Interviewer: A protein surface that mixes greasy side chains with polar groups poses a chemical problem: how do you bury the former without stranding the latter? Here the surface belongs to a Streptomyces zinc-binding dehydrogenase, possibly just one domain of it.

The target sequence is: MKSGETVVMDGAAGGVGSVAVQIARHLGATVIGTASERNHEYLRSLGAEPVTYGEGFVERVRAVAKKGVDAAFDAAGKGSLSALV

The starting antibody Fv is: VH: QVQLVQSGAEVKKPGSSVKVSCKASGGSVSRNAISWVRQAPGQGLEWMGWIFAVIGETNYAQKFQGRVIITADESSNTAYMELNSLKSEDTAVYYCAKERLLIGDLGPGTVFLLPDIWGQGTMVTVSS VL: DIVLTQTPLSLPVSLGDQASISCRSSQSLLHSNGNTFLHWYLQKPGQSPKLLIYKVSNRESGVPDRFSGSGSGTDFTLKISRVEAEDLGVYFCSQVTKNLRTTFGAGTKLELK

The two are predicted to dock like this:
Amino acid sequence: MKSGETVVMDGAAGGVGSVAVQIARHLGATVIGTASERNHEYLRSLGAEPVTYGEGFVERVRAVAKKGVDAAFDAAGKGSLSALV
Amino acid sequence: QVQLVQSGAEVKKPGSSVKVSCKASGGSVSRNAISWVRQAPGQGLEWMGWIFAVIGETNYAQKFQGRVIITADESSNTAYMELNSLKSEDTAVYYCAKERLLIGDLGPGTVFLLPDIWGQGTMVTVSS
Amino acid sequence: DIVLTQTPLSLPVSLGDQASISCRSSQSLLHSNGNTFLHWYLQKPGQSPKLLIYKVSNRESGVPDRFSGSGSGTDFTLKISRVEAEDLGVYFCSQVTKNLRTTFGAGTKLELK
Repeated sequence: MKSGETVVMDGAAGGVGSVAVQIARHLGATVIGTASERNHEYLRSLGAEPVTYGEGFVERVRAVAKKGVDAAFDAAGKGSLSALV
Repeated sequence: QVQLVQSGAEVKKPGSSVKVSCKASGGSVSRNAISWVRQAPGQGLEWMGWIFAVIGETNYAQKFQGRVIITADESSNTAYMELNSLKSEDTAVYYCAKERLLIGDLGPGTVFLLPDIWGQGTMVTVSS
Repeated sequence: DIVLTQTPLSLPVSLGDQASISCRSSQSLLHSNGNTFLHWYLQKPGQSPKLLIYKVSNRESGVPDRFSGSGSGTDFTLKISRVEAEDLGVYFCSQVTKNLRTTFGAGTKLELK
């Protein structure tokens, strides 16, 4: 992961996901995290841009990641991110 | 609580490679940063590198860059350290450790690591 | 790389003595957020290292209060107020950089006179 890359973190508001967000931010990545709306302010406080999952999530990510997505990570273990890469 | 159990001792010839395993229980190897530290007989501790597998990130000490490969396998919950082109000075006990992530009172995008849970160590002897 | 220099390399004691171990870094370890990531480990013979003190002065759970850490900038000290037999072994200081790279001191062997 290089400085200036954009990454998507699935399950970003969970225990492991929030740590992964902070490590990726520390390494200089722009982080887009998936979470329920109630956790969006929490994700912003960690330095991530939140998006909600479900129908239309690919479009929501692409609207935020105007330069595209360099990697996607499944911090929740759900296996839902292949569509973005 | 996380526990780390390492593979058994190995005897190797110069120029060969070794791959040491570190199996975790009570936690996920892929969701933690796992580090490797070695100790030559009668010497101090030498950090080799770490992996944070959930984000596919590795970091190697400059001394080992190009010779060490640290990997993780989520299905077996096992981390590995491979050291290539072995020399007699690579004779050491090799430890894996789980990193504690020091966050909370740091600003956004700031994390520090702390090896807090250690495996039992693996003796690797390199001799002709 | 940051170099950690420990003194002394060997510290002979009698049980009940106070012991003091120094760790000096080649650069200030004060991070811009006010934290210092300087840690202490004990390695008993035949065992893996065990964390004693993290962030200069915080005792790890289960570590007796006879262990204390102090210091700032480049100079750090581990003190044992009354040495017990279980305290014998090699003490290492360590630090982690903002690039998440770790270095260790060479160690101080605490041993009986």

Designer: All structures and binding outcomes here are computed, and none rests on an experiment. H: and L: mark the antibody's heavy and light chains, each numbered sequentially, while target residues have no prefix. Every variant is built on the running best and compared with it.

Interviewer: What verdict would you give H:G107K for binding the target?

Designer: Unfavourable; predicted binding goes down. A flexible glycine in CDR-H3 becomes a long, charged lysine, but neither design can be placed reliably on the target, so contacts offer no explanation. The start remains the running best.

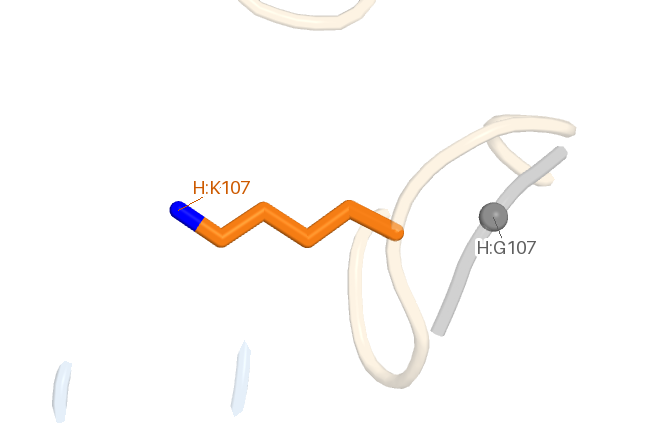
H:G107K, with no target residue near enough to draw; close-ups show old side chains in gray, new ones in orange and target residues in blue. Each close-up shows one of several predicted models, with close polar atoms joined by dashes; the text goes by what most predictions agree on, which may be fewer bonds.

Interviewer: Is H:G107K + L:K98T + L:L100W a stronger binder than the running best?

Designer: Yes, predicted stronger, and all three mutations carry forward. A credible pose emerges, with L:Trp100 of CDR-L3 lying against Gln22, Ile23 and His26 on a target helix. L:Thr98 only grazes His26, and H:Lys107 has no consistent partner. The broad indole ring plausibly helps seat the antibody, though its contribution is not isolated.

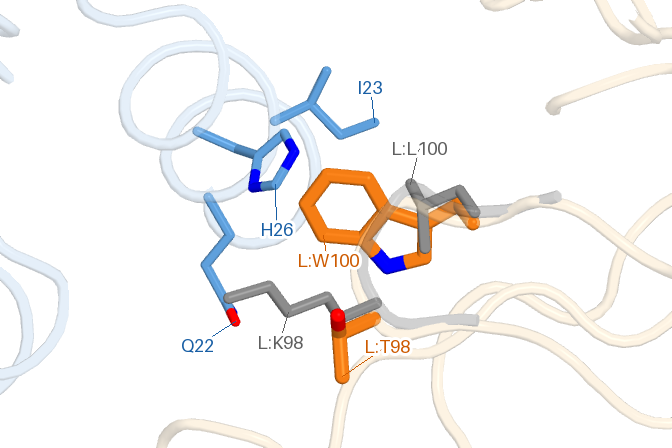
L:L100W and L:K98T beside Gln22, Ile23 and His26, with the old binder overlaid on the new pose.

Interviewer: Should H:I55A + H:L101I + H:P108K be considered a downgrade?

Designer: Yes, a large predicted downgrade, with no reliable pose. In the running best, H:Ile55 of CDR-H2 nestles among Met1, Met9, Ala20, Ile23 and Phe73. In CDR-H3, H:Leu101 brushes Val16 and Val19, while H:Pro108 rests on Ser45 and Leu46. Alanine may underfill the hydrophobic pocket and losing proline may loosen the loop, but the blame cannot be divided.

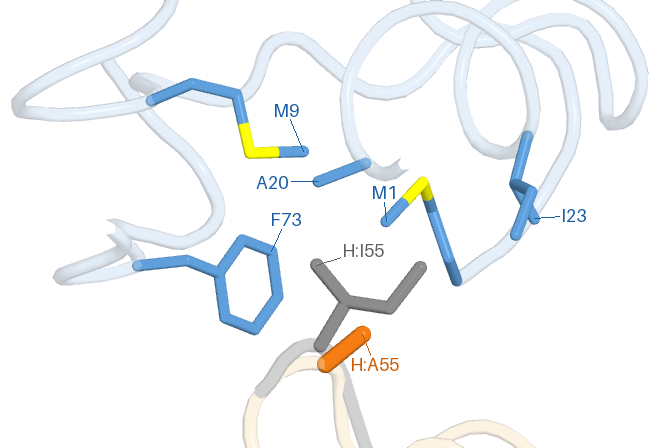
H:I55A among Met1, Met9, Ala20, Ile23 and Phe73, with the variant overlaid on the earlier pose.

Interviewer: How would you judge H:V54Y + H:E57I + L:W100G?

Designer: Very unfavourable; predicted binding falls steeply and the placement becomes uncertain. Beforehand, H:Val54 in CDR-H2 touches Val16, while nearby H:Glu57 hydrogen-bonds to the Met1 backbone and leans on Leu27. Tyrosine may crowd its site, isoleucine's side chain cannot make that bond, and glycine removes the ring covering Gln22, Ile23 and His26. Any of these could contribute.

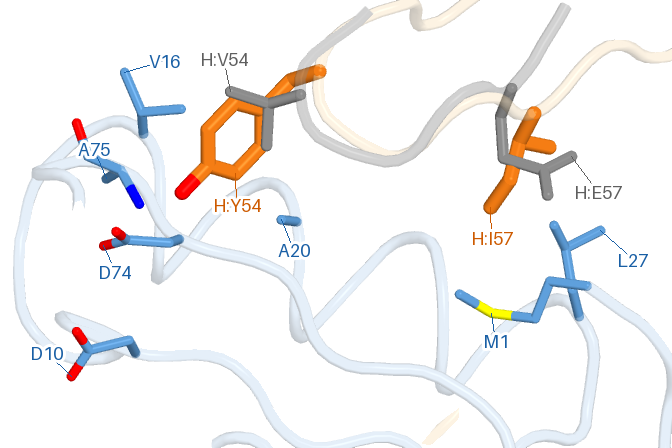
H:V54Y and H:E57I with target residues including Met1, Val16, Leu27 and Ala75.

Interviewer: Does H:L113F bind more strongly than the running best?

Designer: Yes, it is predicted stronger, and it is kept. H:Leu113 in CDR-H3 has no persistent contact, whereas phenylalanine reaches Ile23. The added hydrophobic packing apparently outweighs the loss of a backbone hydrogen bond from H:Leu106 to Tyr42.

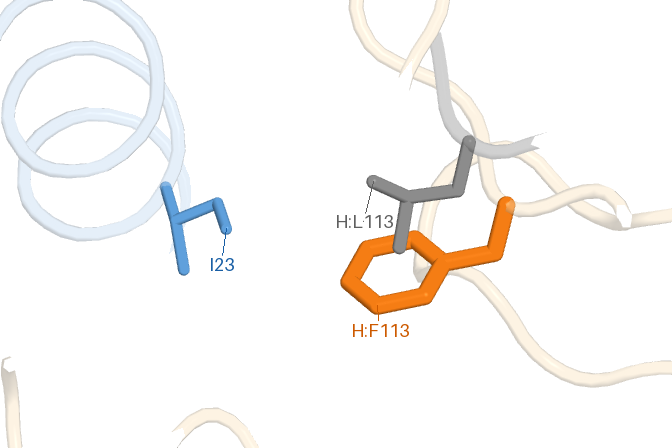
H:L113F beside Ile23.

Interviewer: Would you call H:L101N a downgrade?

Designer: No, essentially a lateral move in the predictions, so leucine stays. Both side chains sit against Val19. Elsewhere, H:Phe113 gains contact with Val19 and H:Val54 loses Ala75. Tolerance of a polar amide suggests that this position depends little on hydrophobic burial.

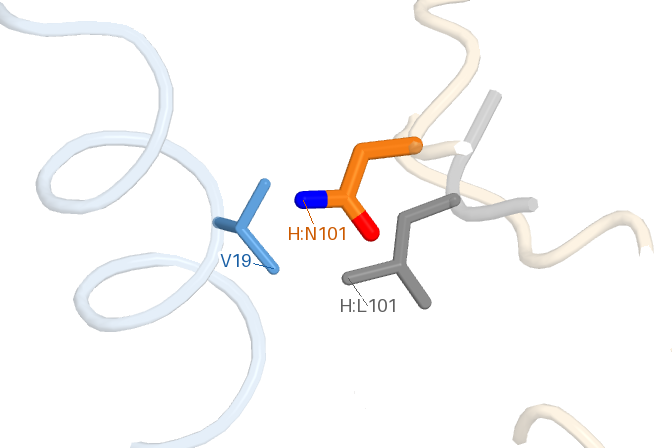
H:L101N beside Val19.

Interviewer: What is your verdict on H:I55V?

Designer: Unfavourable; computed binding goes down. Valine keeps Met9, Ala20 and Phe73 but no longer reaches Met1 or Ile23. It is just one carbon smaller, so this pocket between helix and strands seems to reward being filled completely.

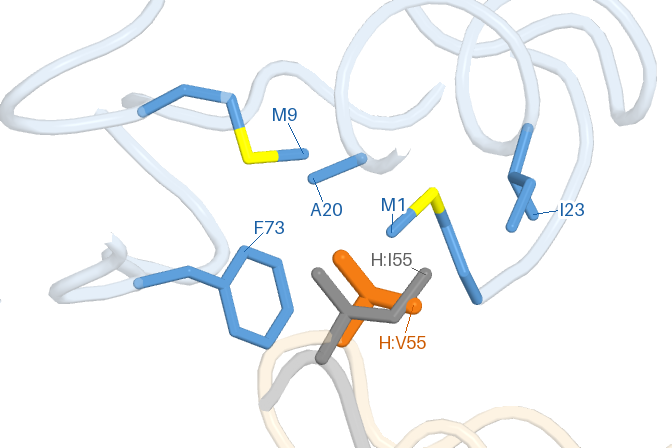
H:I55V among Met1, Met9, Ala20, Ile23 and Phe73.

Interviewer: Is H:L101F a stronger binder?

Designer: No, it is predicted to be equivalent and is not adopted. The ring meets Val19 just as leucine does. The H:Thr110 backbone gains a hydrogen bond to Gln22, while H:Val54 loses Ala75. The extra bulk finds no new partner, which may be why it earns nothing.

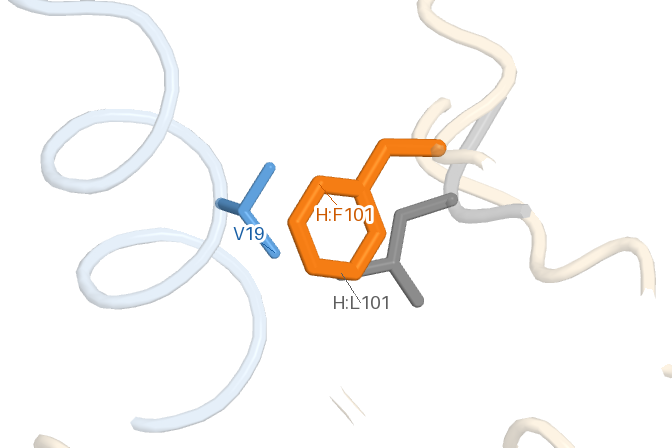
H:L101F beside Val19.

Interviewer: Is H:E57R a downgrade from the running best?

Designer: Yes, a severe predicted downgrade. Glutamate hydrogen-bonds to the Met1 backbone and lies against Met1 and Leu27; with arginine, no dependable pose remains. Replacing a hydrogen-bond acceptor with a longer donor of opposite charge probably spoils that arrangement.

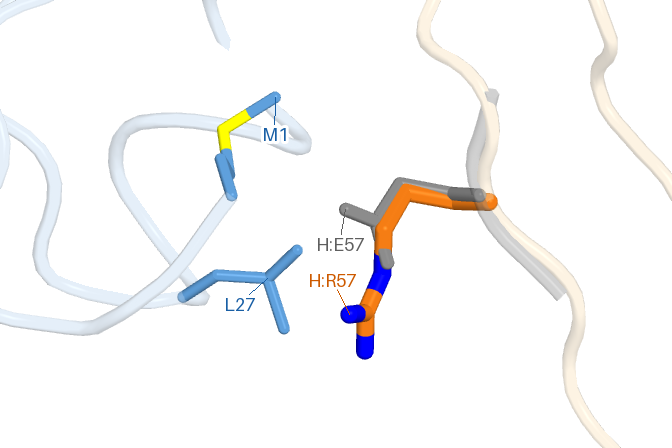
H:E57R beside Met1 and Leu27.

Interviewer: What verdict does H:I55F get?

Designer: Strongly unfavourable; expected binding drops sharply. Isoleucine fits among Met1, Met9, Ala20, Ile23 and Phe73, but the phenylalanine variant has no convincing placement. Since valine also loses ground, I infer that the pocket selects for size and shape as well as greasiness.

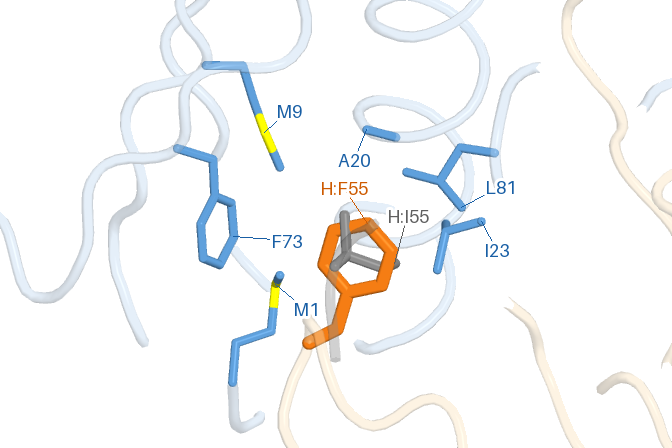
H:I55F with Met1, Met9, Ala20, Ile23, Phe73 and Leu81.

Interviewer: Is H:K107G + L:E60A + L:W100L stronger than the running best?

Designer: No, it is predicted to be far weaker. L:Trp100 covers Ile23 and His26, while leucine retains only Ile23. Neither H:107 nor L:60, in CDR-L2, holds a stable contact before or after, but the H:Gly109 backbone loses its hydrogen bond to Gln22. This fits a useful role for tryptophan, although the other mutations could act through loop shape.

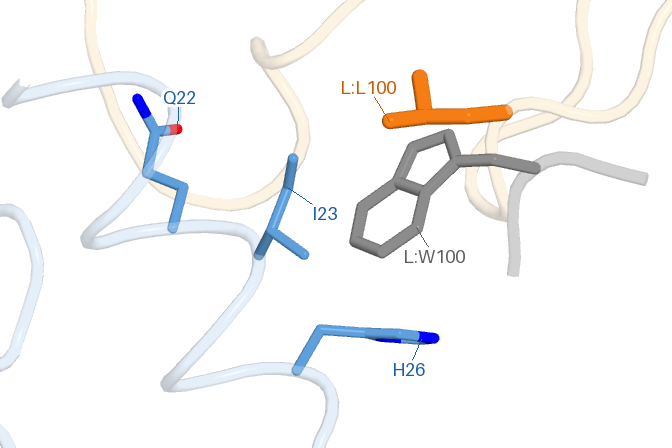
L:W100L beside Gln22, Ile23 and His26.

Interviewer: Should H:V111S count as a downgrade?

Designer: No, the prediction is a lateral move, and valine stays. This CDR-H3 residue trades packing against Val19 and Gln22 for a hydrogen bond to Gln22. Meanwhile H:Arg31 shifts from Val16 to Ala76, H:Phe113 picks up Val19, and H:Pro108 loses Leu46. The gains and losses seem to cancel.

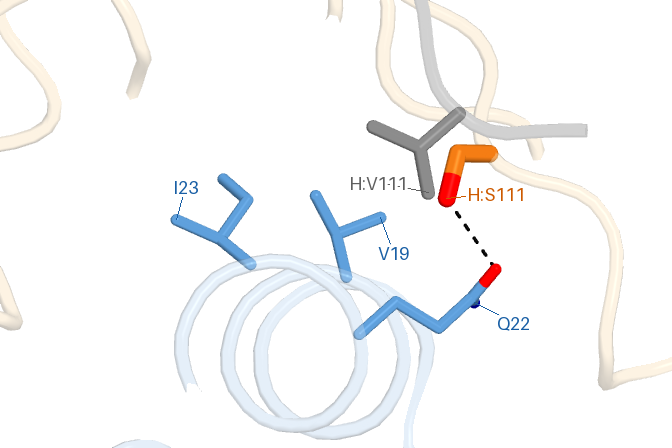
H:V111S beside Val19, Gln22 and Ile23.

Interviewer: How do you rate H:L102Y for binding?

Designer: Favourable; predicted binding goes up, making this the running best. Leucine has no lasting contact at this CDR-H3 position, but tyrosine reaches Val19. H:Leu106 also gains packing against Gly15 and a backbone hydrogen bond to Tyr42, and the H:Lys107 backbone bonds to Gln22. The larger ring may help settle the surrounding loop.

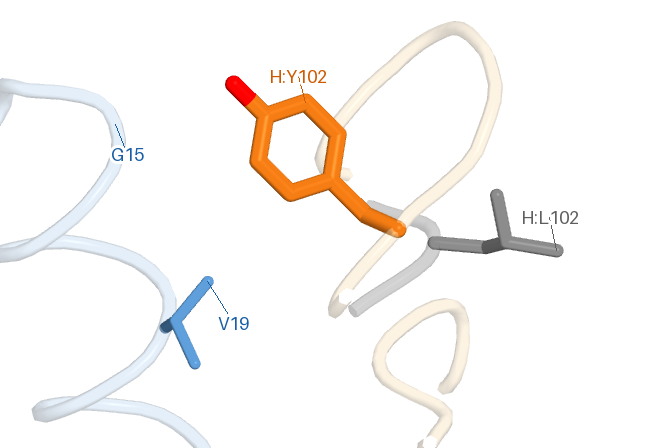
H:L102Y beside Gly15 and Val19.

Interviewer: On this background, is H:I55F a stronger binder?

Designer: No, it is again predicted to be much weaker. Isoleucine's contacts with Met1, Met9, Ile23 and Phe73 give way to an uncertain pose. The improved CDR-H3 apparently cannot compensate for a ring that suits this pocket poorly.

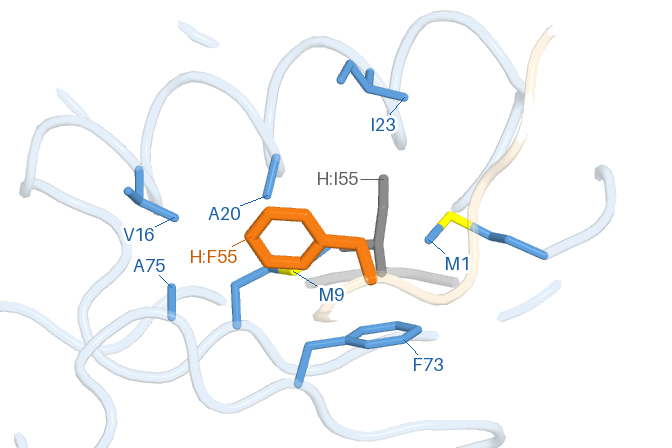
H:I55F with target residues including Met1, Met9, Ile23 and Phe73.

Interviewer: Would H:L106I be a downgrade?

Designer: No, computed binding is about level, and leucine is retained. Leucine contacts Gly15 and Val19, with its backbone bonded to Tyr42, whereas isoleucine only skims Ala13, Gly15, Ser18 and Tyr42. H:Lys107 loses its bond to Gln22 and H:Pro108 loses Leu46, while H:Phe52 gains Val16. The contacts do not really explain why these losses cost so little.

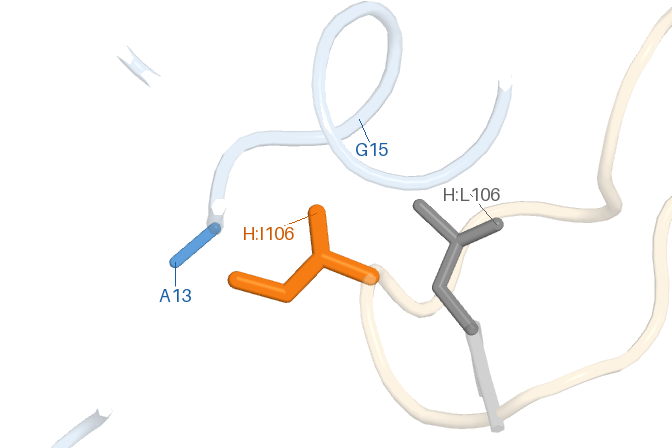
H:L106I near Ala13 and Gly15, with the old binder overlaid on the new pose.

Interviewer: What verdict would you give H:G109Q?

Designer: Favourable; modelled binding goes up, and the mutation is kept. Glycine's backbone hydrogen bond to Gln22 gives way to a glutamine bond to Ser45, on another helix. H:Lys107 now rests on Tyr42, the H:Pro108 backbone bonds to Tyr42, and H:Phe52 gains Val16. In exchange, H:Leu106 loses Gly15 and its Tyr42 bond, and H:Lys107 loses its Gln22 bond. The benefit may come from this rearrangement of CDR-H3 as much as from the amide.

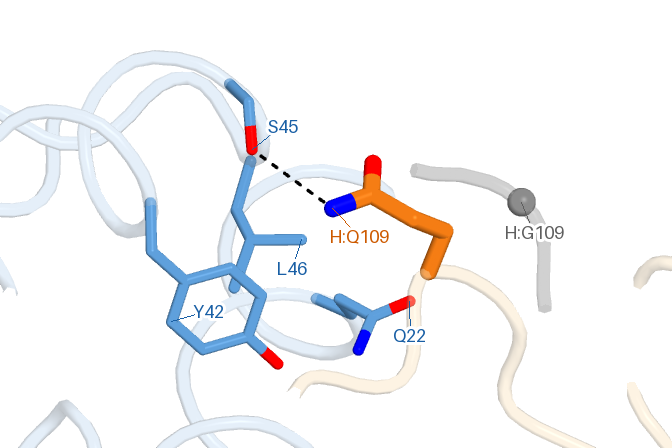
H:G109Q with Gln22, Tyr42, Ser45 and Leu46, with the old binder overlaid on the new pose.

Interviewer: Which design comes out best overall?

Designer: The one carrying H:L102Y + H:G107K + H:G109Q + H:L113F + L:K98T + L:L100W. It is predicted to bind far better than the start, though confidence in its interface is only moderate.

Its sequence is: VH: QVQLVQSGAEVKKPGSSVKVSCKASGGSVSRNAISWVRQAPGQGLEWMGWIFAVIGETNYAQKFQGRVIITADESSNTAYMELNSLKSEDTAVYYCAKERLYIGDLKPQTVFFLPDIWGQGTMVTVSS VL: DIVLTQTPLSLPVSLGDQASISCRSSQSLLHSNGNTFLHWYLQKPGQSPKLLIYKVSNRESGVPDRFSGSGSGTDFTLKISRVEAEDLGVYFCSQVTTNWRTTFGAGTKLELK

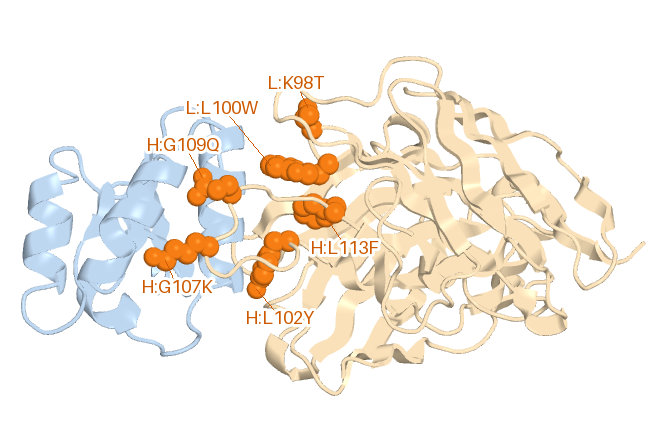
The whole final complex, with the target pale blue, the binder pale orange and side chains that differ from the start as orange spheres.

Interviewer: So what does this target want from a binder?

Designer: The predictions favour a closely fitted CDR-H2: isoleucine at H:55 for the pocket of Met1, Met9, Ile23 and Phe73, and glutamate at H:57 for the Met1 backbone. They also favour aromatic cover along the helix from Gly15 to His26. H:Tyr102 and H:Phe113 each help individually, while the evidence for L:Trp100 comes only from combined mutations. H:Phe52 and H:Val54 line that helix too, but their importance is not isolated.

Polar partners complete the modelled interface, with H:Gln109 bonding to Ser45 and the CDR-H3 backbone to Gln22 and Tyr42. H:101, H:106 and H:111 accept the replacements tried without gain. The predictions argue against shrinking or enlarging H:Ile55, putting arginine at H:57 and, less certainly, giving up L:Trp100. Aromatic bulk appears to pay where it reaches a new surface, and to cost dearly where a pocket is already full.